Engineer: The target is a cold-shock DNA-binding domain-containing protein from Pedobacter: MRKGIVTHIDILLGKGFIEDENQQDISFPLNYTHHSIQTGSIVEFDIALGTDGLFATDVQSIASNEAVMTG

The starting binder is an antibody Fv: VH: QVQLVQSGAEVKKPGSSVKVSCKASGYTFTQAAYNWVRQAPGQGLEYLGIILPSLDLINYNEKFKGRVTITADKSTSTAYMELSSLRSEDTAVYYCARLEIVEPGSDESKEVWGQGTMVTVSS VL: DVVMTQSPLSLPVTLGQPASISCRSSQSLVHKYGANLLYWFQQRPGQSPRRLIYQASNRASGVPDRFSGSGSGTDFTLKISRVEAEDVGVYYCMQVLDNRQTFGQGTKLEIK

This is the structural model for those sequences.
């Protein structure tokens, strides 16, 4: 499990984007997301290899009462 | 079959509100986003806003901010658009549509348009 | 908001000839992650709009290969290699930057 912050959600592209703990960007597909996730959400996720490189799977929000990953 | 069915035509007075419904069938309602677009007679398309019910995300066109409210009712598989403080220039056909690309790496999308709802604003 | 400007607004074309429609945005439509966030729609007379092109250059399902999209950044083009009678209608570009979509004014394609 990795952690990161959702930096952007593009509804018509069907993707969200996460900046991980190493300040690297990774995308995730919106069509498999079952939780309330928005820009600024702190998330846990796994990594998988797809046709266009790495993407995030099993994206789940962490409790957000205080932003623990604000830099 | 995948469908978006909208509520019927409405005639409204200036200053009132209208709420147009858009009922989805043939797929799981929360798998899609619902776009609202209007077209005045003889005019071009104008975007109003979008809701993605699965993530509780809503965005509005800045032009309509403060007058438009977009909602969804998951229990009835229905999206709604409400426009308040109506003016004669709000006379238009209002469409709901599903436009997103739902599968990564696919050039296939499940584009669906509602039949349109004519809203006439007149004194 | 991003302003989308189409040209020409009226496009009379002879059957079988090519057609070209330009769309310019007031801001770059290149997503931080590389995609061009531009769509093209067709609206035939009396019908709902139909998506032709997504992300500037990808044809939507069921769109004939005589339609093609190109461009990047602020300047985009829709081309029809050989206009057919069923292509009569109005063509719109739409930007989707930051989920704040706006349409161009439309280009009315007519057979002359």
């Amino acid at each position: 499990m990795r952690k990161g912050i959702v930096t952007h959600i593009d509804i018509l592209l069907g993707k969200g984007f996460i900046e991980d703990e190493n300040q690297q960007d990774i995308s995730f597909p919106l069509n498999y997301t079952h939780h309330s996730i928005q820009t600024g959400s702190i998330v846990e996720f796994d990594i998988a290899l797809g046709t266009d490189g790495l993407f995030a799977t099993d994206v789940q929000s962490i409790a957000s009462n205080e932003a623990v990953m604000t830099g | 079959q995948v469908q978006l069915v909208q509520s019927g035509a409405e005639v409204k007075k200036p200053g009132s509100s209208v709420k147009v419904s858009c009922k989805a069938s043939g797929y799981t309602f929360t798998q899609a986003a619902y776009n609202w677009v209007r077209q005045a007679p003889g005019q071009g398309l104008e975007y109003l806003g979008i809701i993605l019910p699965s993530l509780d995300l809503i965005n509005y066109n800045e032009k309509f901010k403060g007058r438009v409210t977009i909602t969804a009712d998951k229990s009835t598989s229905t999206a709604y658009m409400e426009l308040s403080s109506l003016r004669s220039e709000d006379t238009a056909v209002y469409y709901c549509a599903r436009l997103e690309i739902v599968e990564p790496g696919s050039d296939e999308s499940k584009e669906v348009w509602g039949q349109g709802t004519m809203v006439t604003v007149s004194s | 908001d991003v302003v989308m400007t189409q040209s020409p607004l009226s496009l009379p074309v002879t059957l079988g000839q090519p057609a070209s429609i330009s769309c310019r945005s007031s801001q770059s439509l290149v997503h931080k992650y590389g995609a061009n966030l531009l769509y093209w729609f067709q609206q035939r007379p009396g019908q709902s709009p139909r998506r032709l092109i997504y992300q500037a250059s990808n044809r939507a399902s069921g769109v004939p290969d005589r339609f093609s999209g190109s461009g990047s950044g602020t300047d985009f083009t829709l081309k029809i290699s050989r206009v057919e009678a069923e292509d009569v209608g109005v063509y719109y570009c739409m930007q989707v930057l930051d989920n704040r979509q706006t349409f161009g004014q439309g280009t009315k394609l007519e057979i002359k």

Where do they meet?

Analyst: Around Ile11, Leu12 and Leu13, a hydrophobic helical patch on the target, along with nearby strands bearing Ile9 and Phe17 and a loop around Asn31. Binder residues take H: for heavy or L: for light and are numbered sequentially along each chain; unprefixed residues are the target's. All structures and outcomes here are computed, not measured.

Engineer: The first trial is H:Asp56 to Ser in CDR-H2, where the aspartate has no lasting target contact. Would that be a step backward?

Analyst: No, the prediction is more like standing still, so the start remains the current lead. Serine also forms no lasting contact, and H:Glu100 leaves Leu12. The charge at this position seems to matter little.

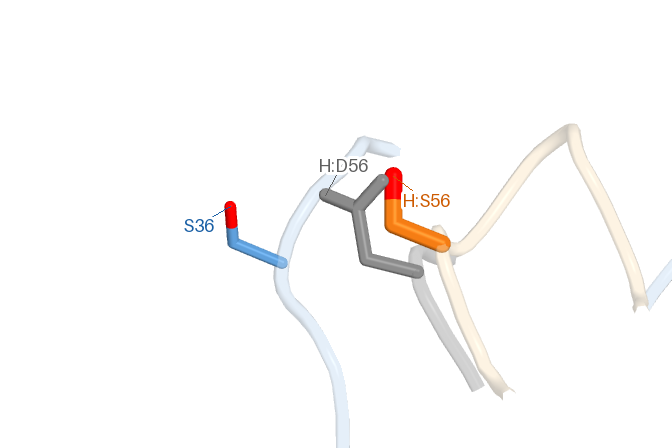
H:Asp56 to Ser near Ser36, with the old side chain gray, the new one orange and the target blue. Throughout, dashed lines are the polar contacts of just the one model drawn; the text goes by what most predictions agree on, which may be fewer bonds.

Engineer: In CDR-L1, L:Tyr33 hydrogen-bonds to Thr7 and lies against Phe17 and Asp25. Does the L:Tyr33 to His variant hold on more tightly?

Analyst: Seemingly not; its predicted grip stays similar, and tyrosine stays. Histidine keeps the packing but drops the hydrogen bond, and H:Glu100 again leaves Leu12. A ring against Phe17 may count for more than that bond.

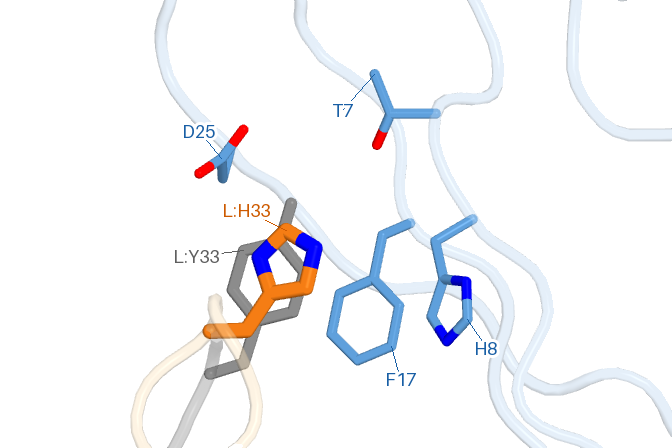
L:Tyr33 to His beside Thr7, His8, Phe17 and Asp25.

Engineer: The backbone of H:Val102 in CDR-H3 hydrogen-bonds to Asn31. How does H:Val102 to Pro fare against the current lead?

Analyst: It is predicted to fare better and becomes the current lead. Proline has no persistent contact itself, but H:Ile50 and H:Leu99 now meet Leu12, and H:Ile101 reaches Leu13 as L:Gln55 lets go of it. Proline restricts the backbone, which may shape the loop to suit the hydrophobic patch.

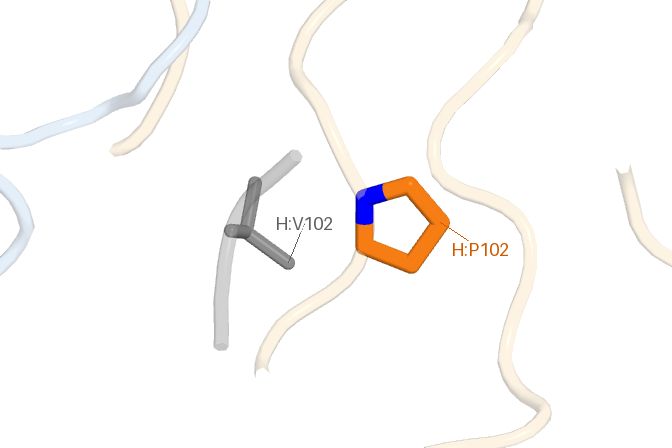
H:Val102 to Pro, with the old binder overlaid on the new pose and no target residue near enough to draw.

Engineer: H:Leu52 in CDR-H2 rests on Ile11. Would H:Leu52 to Ile be a step backward?

Analyst: Yes, predicted binding worsens sharply. No reliable pose emerges, so contacts cannot explain it. The two side chains are equal in size, which suggests that branching next to the backbone fits poorly here.

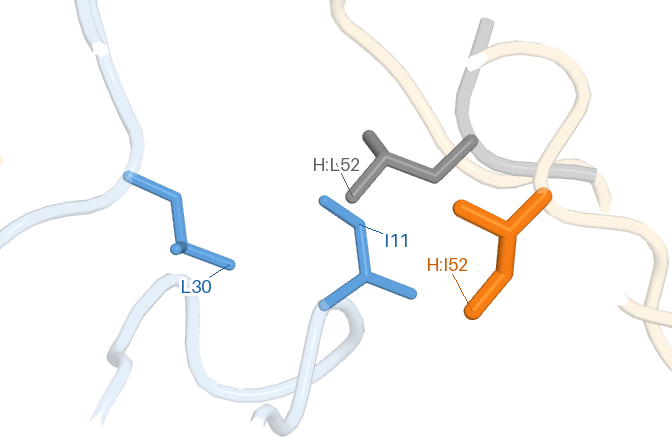
H:Leu52 to Ile near Ile11 and Leu30.

Engineer: Nearby, H:Leu57 touches both Ile9 and Ile11. Does H:Leu57 to Phe give a tighter hold?

Analyst: Seemingly not; the modelled grip loosens. Phenylalanine keeps Ile11 but loses Ile9. A flat, rigid ring probably fits the two isoleucines less well than leucine's forked tip.

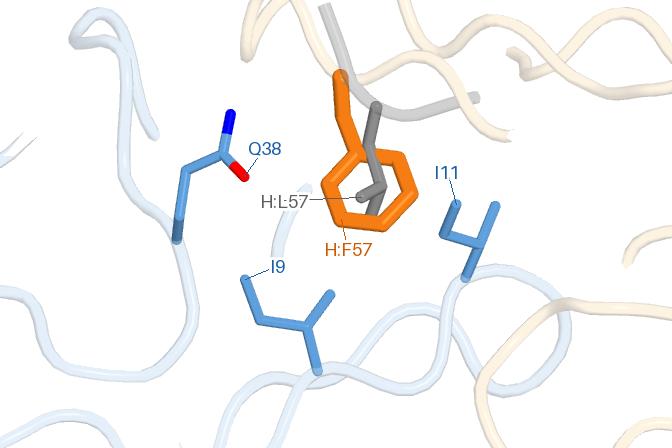
H:Leu57 to Phe beside Ile9, Ile11 and Gln38.

Engineer: Next come H:Gln31 to Leu, H:Leu99 to Ile and L:His31 to Asn together. In the current lead, H:Gln31 in CDR-H1 grazes Asn31 and Tyr32, H:Leu99 sits against Leu12, and L:His31 brushes His8 and Asp10. How does this variant fare?

Analyst: It fares worse in the prediction. The pose shifts: H:Leu31 has no stable contact, H:Ile99 only skims Leu12, and L:Asn31 hydrogen-bonds to the Thr7 backbone. H:Pro104 gains Phe55, and H:Gly105 forms backbone bonds with Thr51 and Asp52. However, H:Leu52 loses Ile11, and H:Ile101 loses Leu12 and Leu13. Gains at the edge apparently cannot repay losses at the central patch, though no single mutation can be blamed.

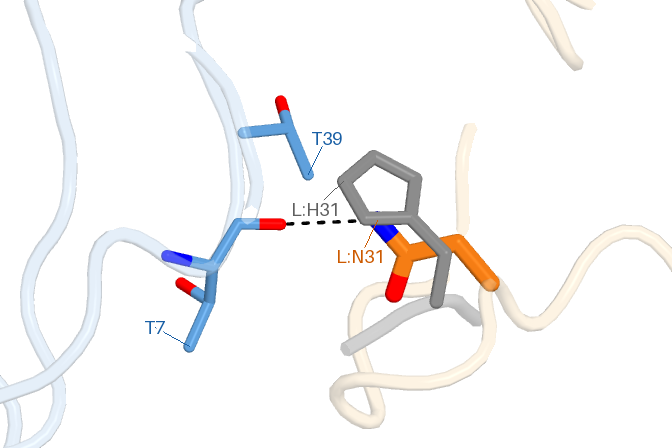
L:His31 to Asn near Thr7 and Thr39, with the old binder overlaid on the new pose.

Engineer: Take H:Thr30 to Ser, H:Leu99 to Val and H:Pro104 to Ser. The threonine has no regular partner, the leucine contacts Leu12, and the proline just reaches Asp52. Would these set the binder back?

Analyst: Yes, computed binding worsens. In a different pose, H:Ser30 remains unengaged, H:Val99 meets Leu12 and Leu13, and H:Ser104 meets Phe55. Those contacts don't explain the decline; removing a proline might loosen CDR-H3, but that mutation isn't isolated.

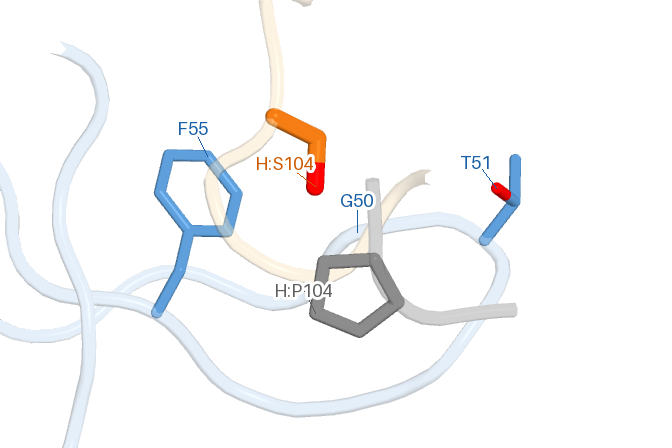
H:Pro104 to Ser near Gly50, Thr51 and Phe55, with the old binder overlaid on the new pose.

Engineer: Another trial combines H:Leu52 to Trp, H:Lys110 to Thr and L:Tyr39 to Val. The leucine touches Ile11, the lysine nothing consistently, and the tyrosine Leu12. Does this variant hold on more tightly?

Analyst: Seemingly not; its predicted grip loosens. Tryptophan spans Ile11, Gly14, Leu30 and Asn31, and H:Gln31 settles against Tyr32. Neither H:Thr110 nor L:Val39 engages the target, and H:Leu99 loses Leu12. Reduced packing around Leu12 may outweigh the tryptophan's wider reach.

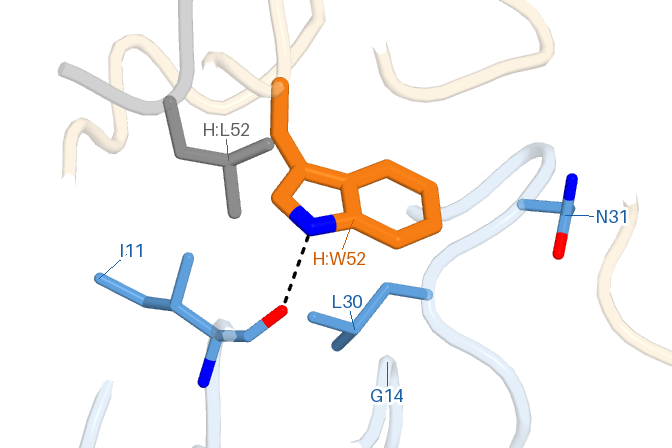
H:Leu52 to Trp among Ile11, Gly14, Leu30 and Asn31.

Engineer: L:Val96 in CDR-L3 also leans on Leu12. How does L:Val96 to Gly compare with the current lead?

Analyst: It is predicted to fare better and is carried forward. Glycine merely brushes Asp10, and H:Ile50 and H:Leu99 lose Leu12, but L:Leu37 and L:Gln55 now pack against Leu13. Removing the side chain may give the helical patch room to settle against the light chain.

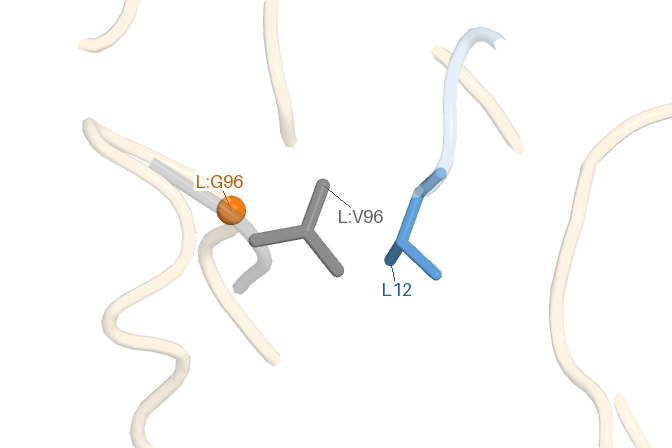
L:Val96 to Gly beside Leu12.

Engineer: H:Ser54 in CDR-H2 makes only glancing contact with His35. Would H:Ser54 to Leu be a step backward?

Analyst: No, more like standing still in predicted binding, so the current lead is unchanged. Leucine lightly touches Leu30, Tyr32, Thr33 and His35. H:Ile101 trades Leu13 and its backbone bond with Leu12 for Leu30 and Asn31, while H:Pro104 trades Asp52 for Pro29. The exchanges seem to cancel.

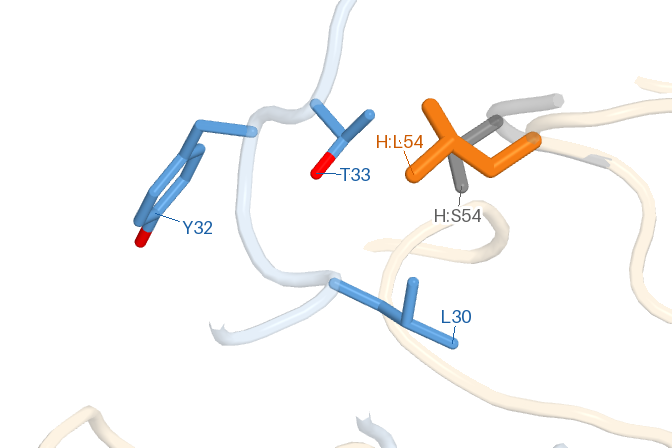
H:Ser54 to Leu near Leu30, Tyr32 and Thr33.

Engineer: Now consider H:Leu55 to Asn, L:Tyr33 to Arg and L:Tyr39 to Ala. H:Leu55 contacts Ile9 and His35, L:Tyr33 engages Thr7, Phe17 and Asp25, and L:Tyr39 touches Leu12. Is the hold tighter?

Analyst: Seemingly not; the computed grip loosens greatly. Asparagine hydrogen-bonds to the backbone of His34 and Ile37. Arginine keeps the packing and forms a salt bridge with Asp25, but loses Thr7. Alanine falls short of the target, H:Leu57 loses Ile11, and H:Pro104 loses Asp52. Polar groups must shed water to pair up, so the new bonds may not repay the lost hydrophobic packing.

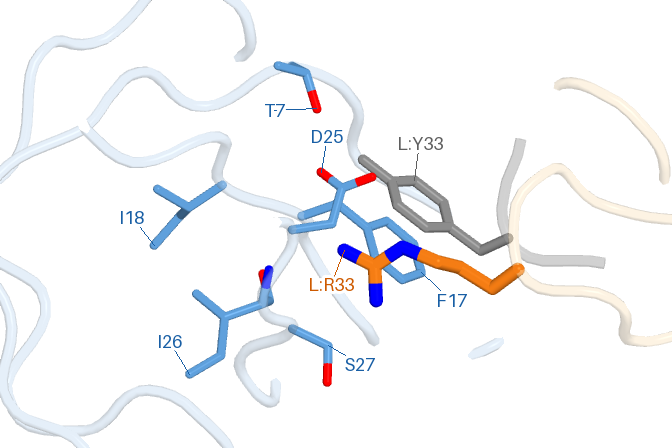
L:Tyr33 to Arg near Thr7, Phe17, Asp25 and Ser27.

Engineer: L:Gln101 in CDR-L3 lies against Leu12. Briefly, how does L:Gln101 to Val fare?

Analyst: It is expected to fare worse than the current lead. Valine hardly reaches Leu12, and L:Gln55 loses Leu13. Length seems more useful here than added hydrophobicity.

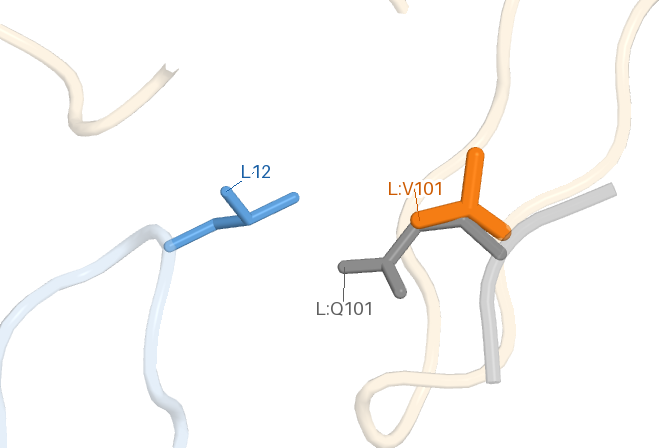
L:Gln101 to Val beside Leu12.

Engineer: Back to H:Leu57, which spans Ile9 and Ile11. Would H:Leu57 to Ala be a step backward?

Analyst: Yes, a large one in predicted binding. Alanine loses Ile9 and only grazes Ile11. Together with the phenylalanine result, this suggests the position needs both the reach and the shape to meet the two isoleucines.

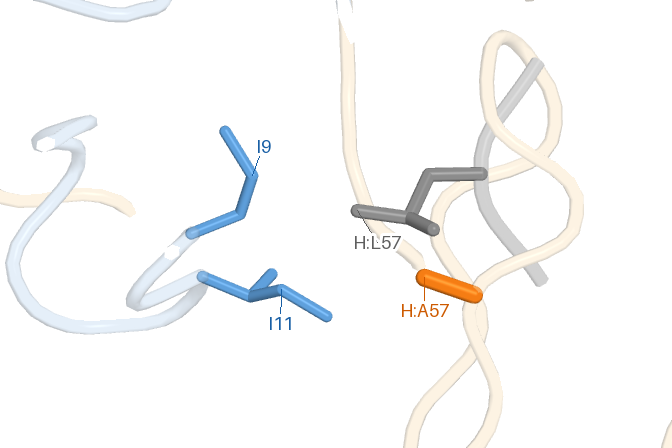
H:Leu57 to Ala beside Ile9 and Ile11.

Engineer: L:Gly96 has just a faint contact with Asp10. Does the L:Gly96 to Tyr variant hold on more tightly?

Analyst: Seemingly not; its modelled grip loosens. Tyrosine rests on Leu12 and L:Tyr33 gains a hydrogen bond to Asp25, but L:Gln55 loses Leu13. Valine and tyrosine both touch Leu12 and both trail glycine, so free space is probably worth more than that contact.

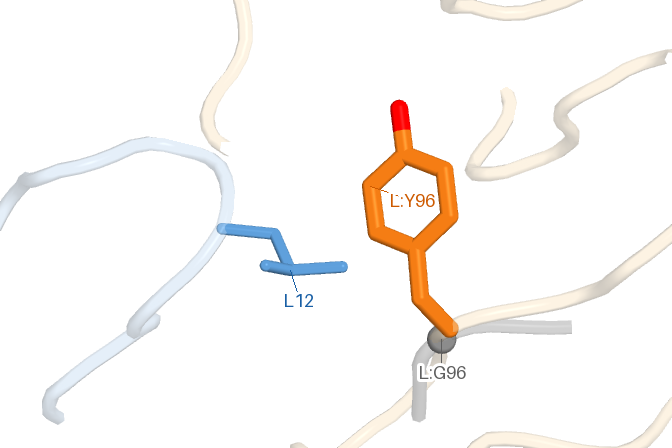
L:Gly96 to Tyr beside Leu12.

Engineer: Consider H:Ser54 to Leu, L:His31 to Asn and L:Ala35 to Tyr together. The serine skims His35, the histidine now skims Leu13, and the alanine, in CDR-L1, has no settled contact. How does this variant fare?

Analyst: It is predicted to fare better, and all three mutations join the current lead. L:Tyr35 lies across Leu13, Lys15 and Phe17, while H:Leu54 brushes the loop around Tyr32 and L:Asn31 brushes Asp10 and Leu13. H:Gln31 gains Asn31, H:Ile101 moves from Leu12 and Leu13 to Leu30 and Asn31, and H:Pro104 leaves Asp52. A ring bridging helix and strand plausibly helps, and H:Leu54 alone changes little, but nothing isolates the tyrosine's share.

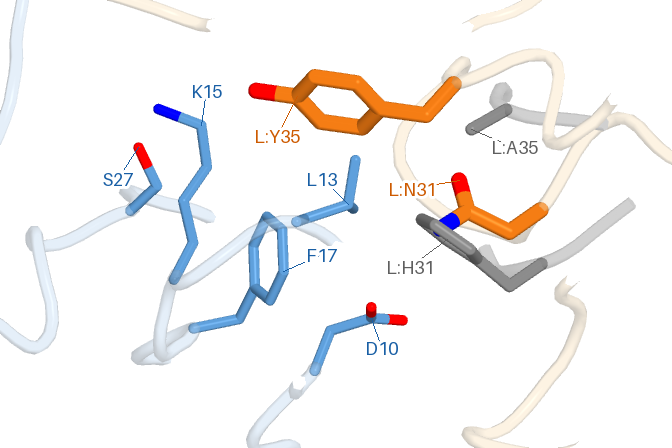
L:Ala35 to Tyr and L:His31 to Asn near Asp10, Leu13, Lys15 and Phe17.

Engineer: Then there are H:Leu55 to His, L:Tyr35 to Phe and L:Asn99 to Leu. The leucine touches Ile9 and His35, and the tyrosine covers Leu13, Lys15 and Phe17. The asparagine, in CDR-L3, rests on Ile11 and hydrogen-bonds to the backbone of Ile9 and Ile11. Would this be a step backward?

Analyst: Yes, predicted binding worsens severely. Histidine leaves Ile9 for packing and hydrogen bonds with Leu30, Thr33, Ser36 and Ile37, and phenylalanine keeps the tyrosine's partners. The heavy chain adds contacts with Gly14, Leu30 and Tyr32, though H:Gln31 loses Asn31. L:Leu99 disengages, its side chain unable to hydrogen-bond. Losing that anchor is a likely cause, although the three effects can't be separated.

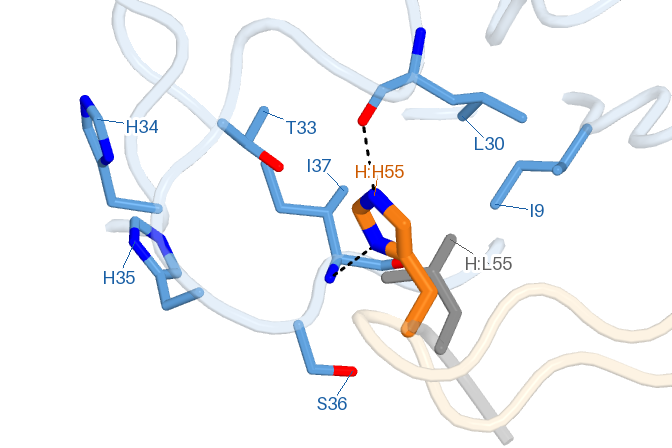
H:Leu55 to His near Ile9, Leu30, Thr33, Ser36 and Ile37.

Engineer: Which design ranks highest overall?

Analyst: The one carrying H:Ser54 to Leu, H:Val102 to Pro, L:His31 to Asn, L:Ala35 to Tyr and L:Val96 to Gly. It is predicted to bind far better than the start, with a confidently modelled interface: VH: QVQLVQSGAEVKKPGSSVKVSCKASGYTFTQAAYNWVRQAPGQGLEYLGIILPLLDLINYNEKFKGRVTITADKSTSTAYMELSSLRSEDTAVYYCARLEIPEPGSDESKEVWGQGTMVTVSS VL: DVVMTQSPLSLPVTLGQPASISCRSSQSLVNKYGYNLLYWFQQRPGQSPRRLIYQASNRASGVPDRFSGSGSGTDFTLKISRVEAEDVGVYYCMQGLDNRQTFGQGTKLEIK

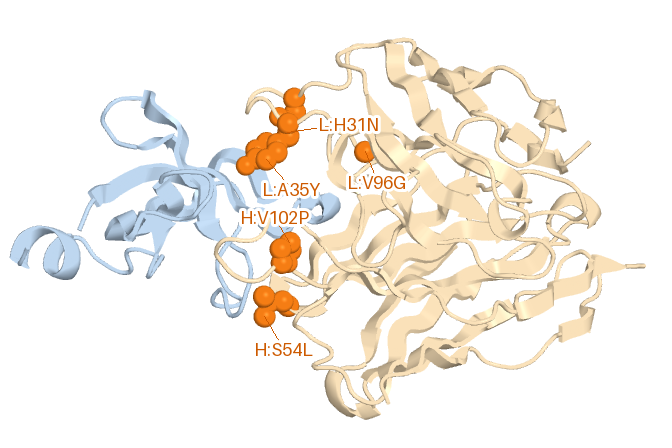
The whole final complex, with the target pale blue, the binder pale orange and side chains that differ from the start as orange spheres.

Engineer: What does this target want from a binder?

Analyst: The predictions favor closely fitted aliphatic side chains around Ile9 and Ile11, especially H:Leu52 and H:Leu57, supported by H:Ile50 and H:Leu55. Beside them, the preferred design has L:Asn99 bonding to the target backbone and the long L:Gln101 reaching Leu12. L:Leu37 and L:Gln55 meet Leu13, while the rings of L:Tyr33 and L:Tyr35 cover Phe17. Glycine is favored at L:96 and proline at H:102, probably for room and loop shape.

They disfavor isoleucine at H:52, a tiny or aromatic residue at H:57, bulk at L:96 and a shorter side chain at L:101. Less directly, the combined trials argue against giving up the central hydrophobic packing or the bonds of L:Asn99 for extra contacts around the rim.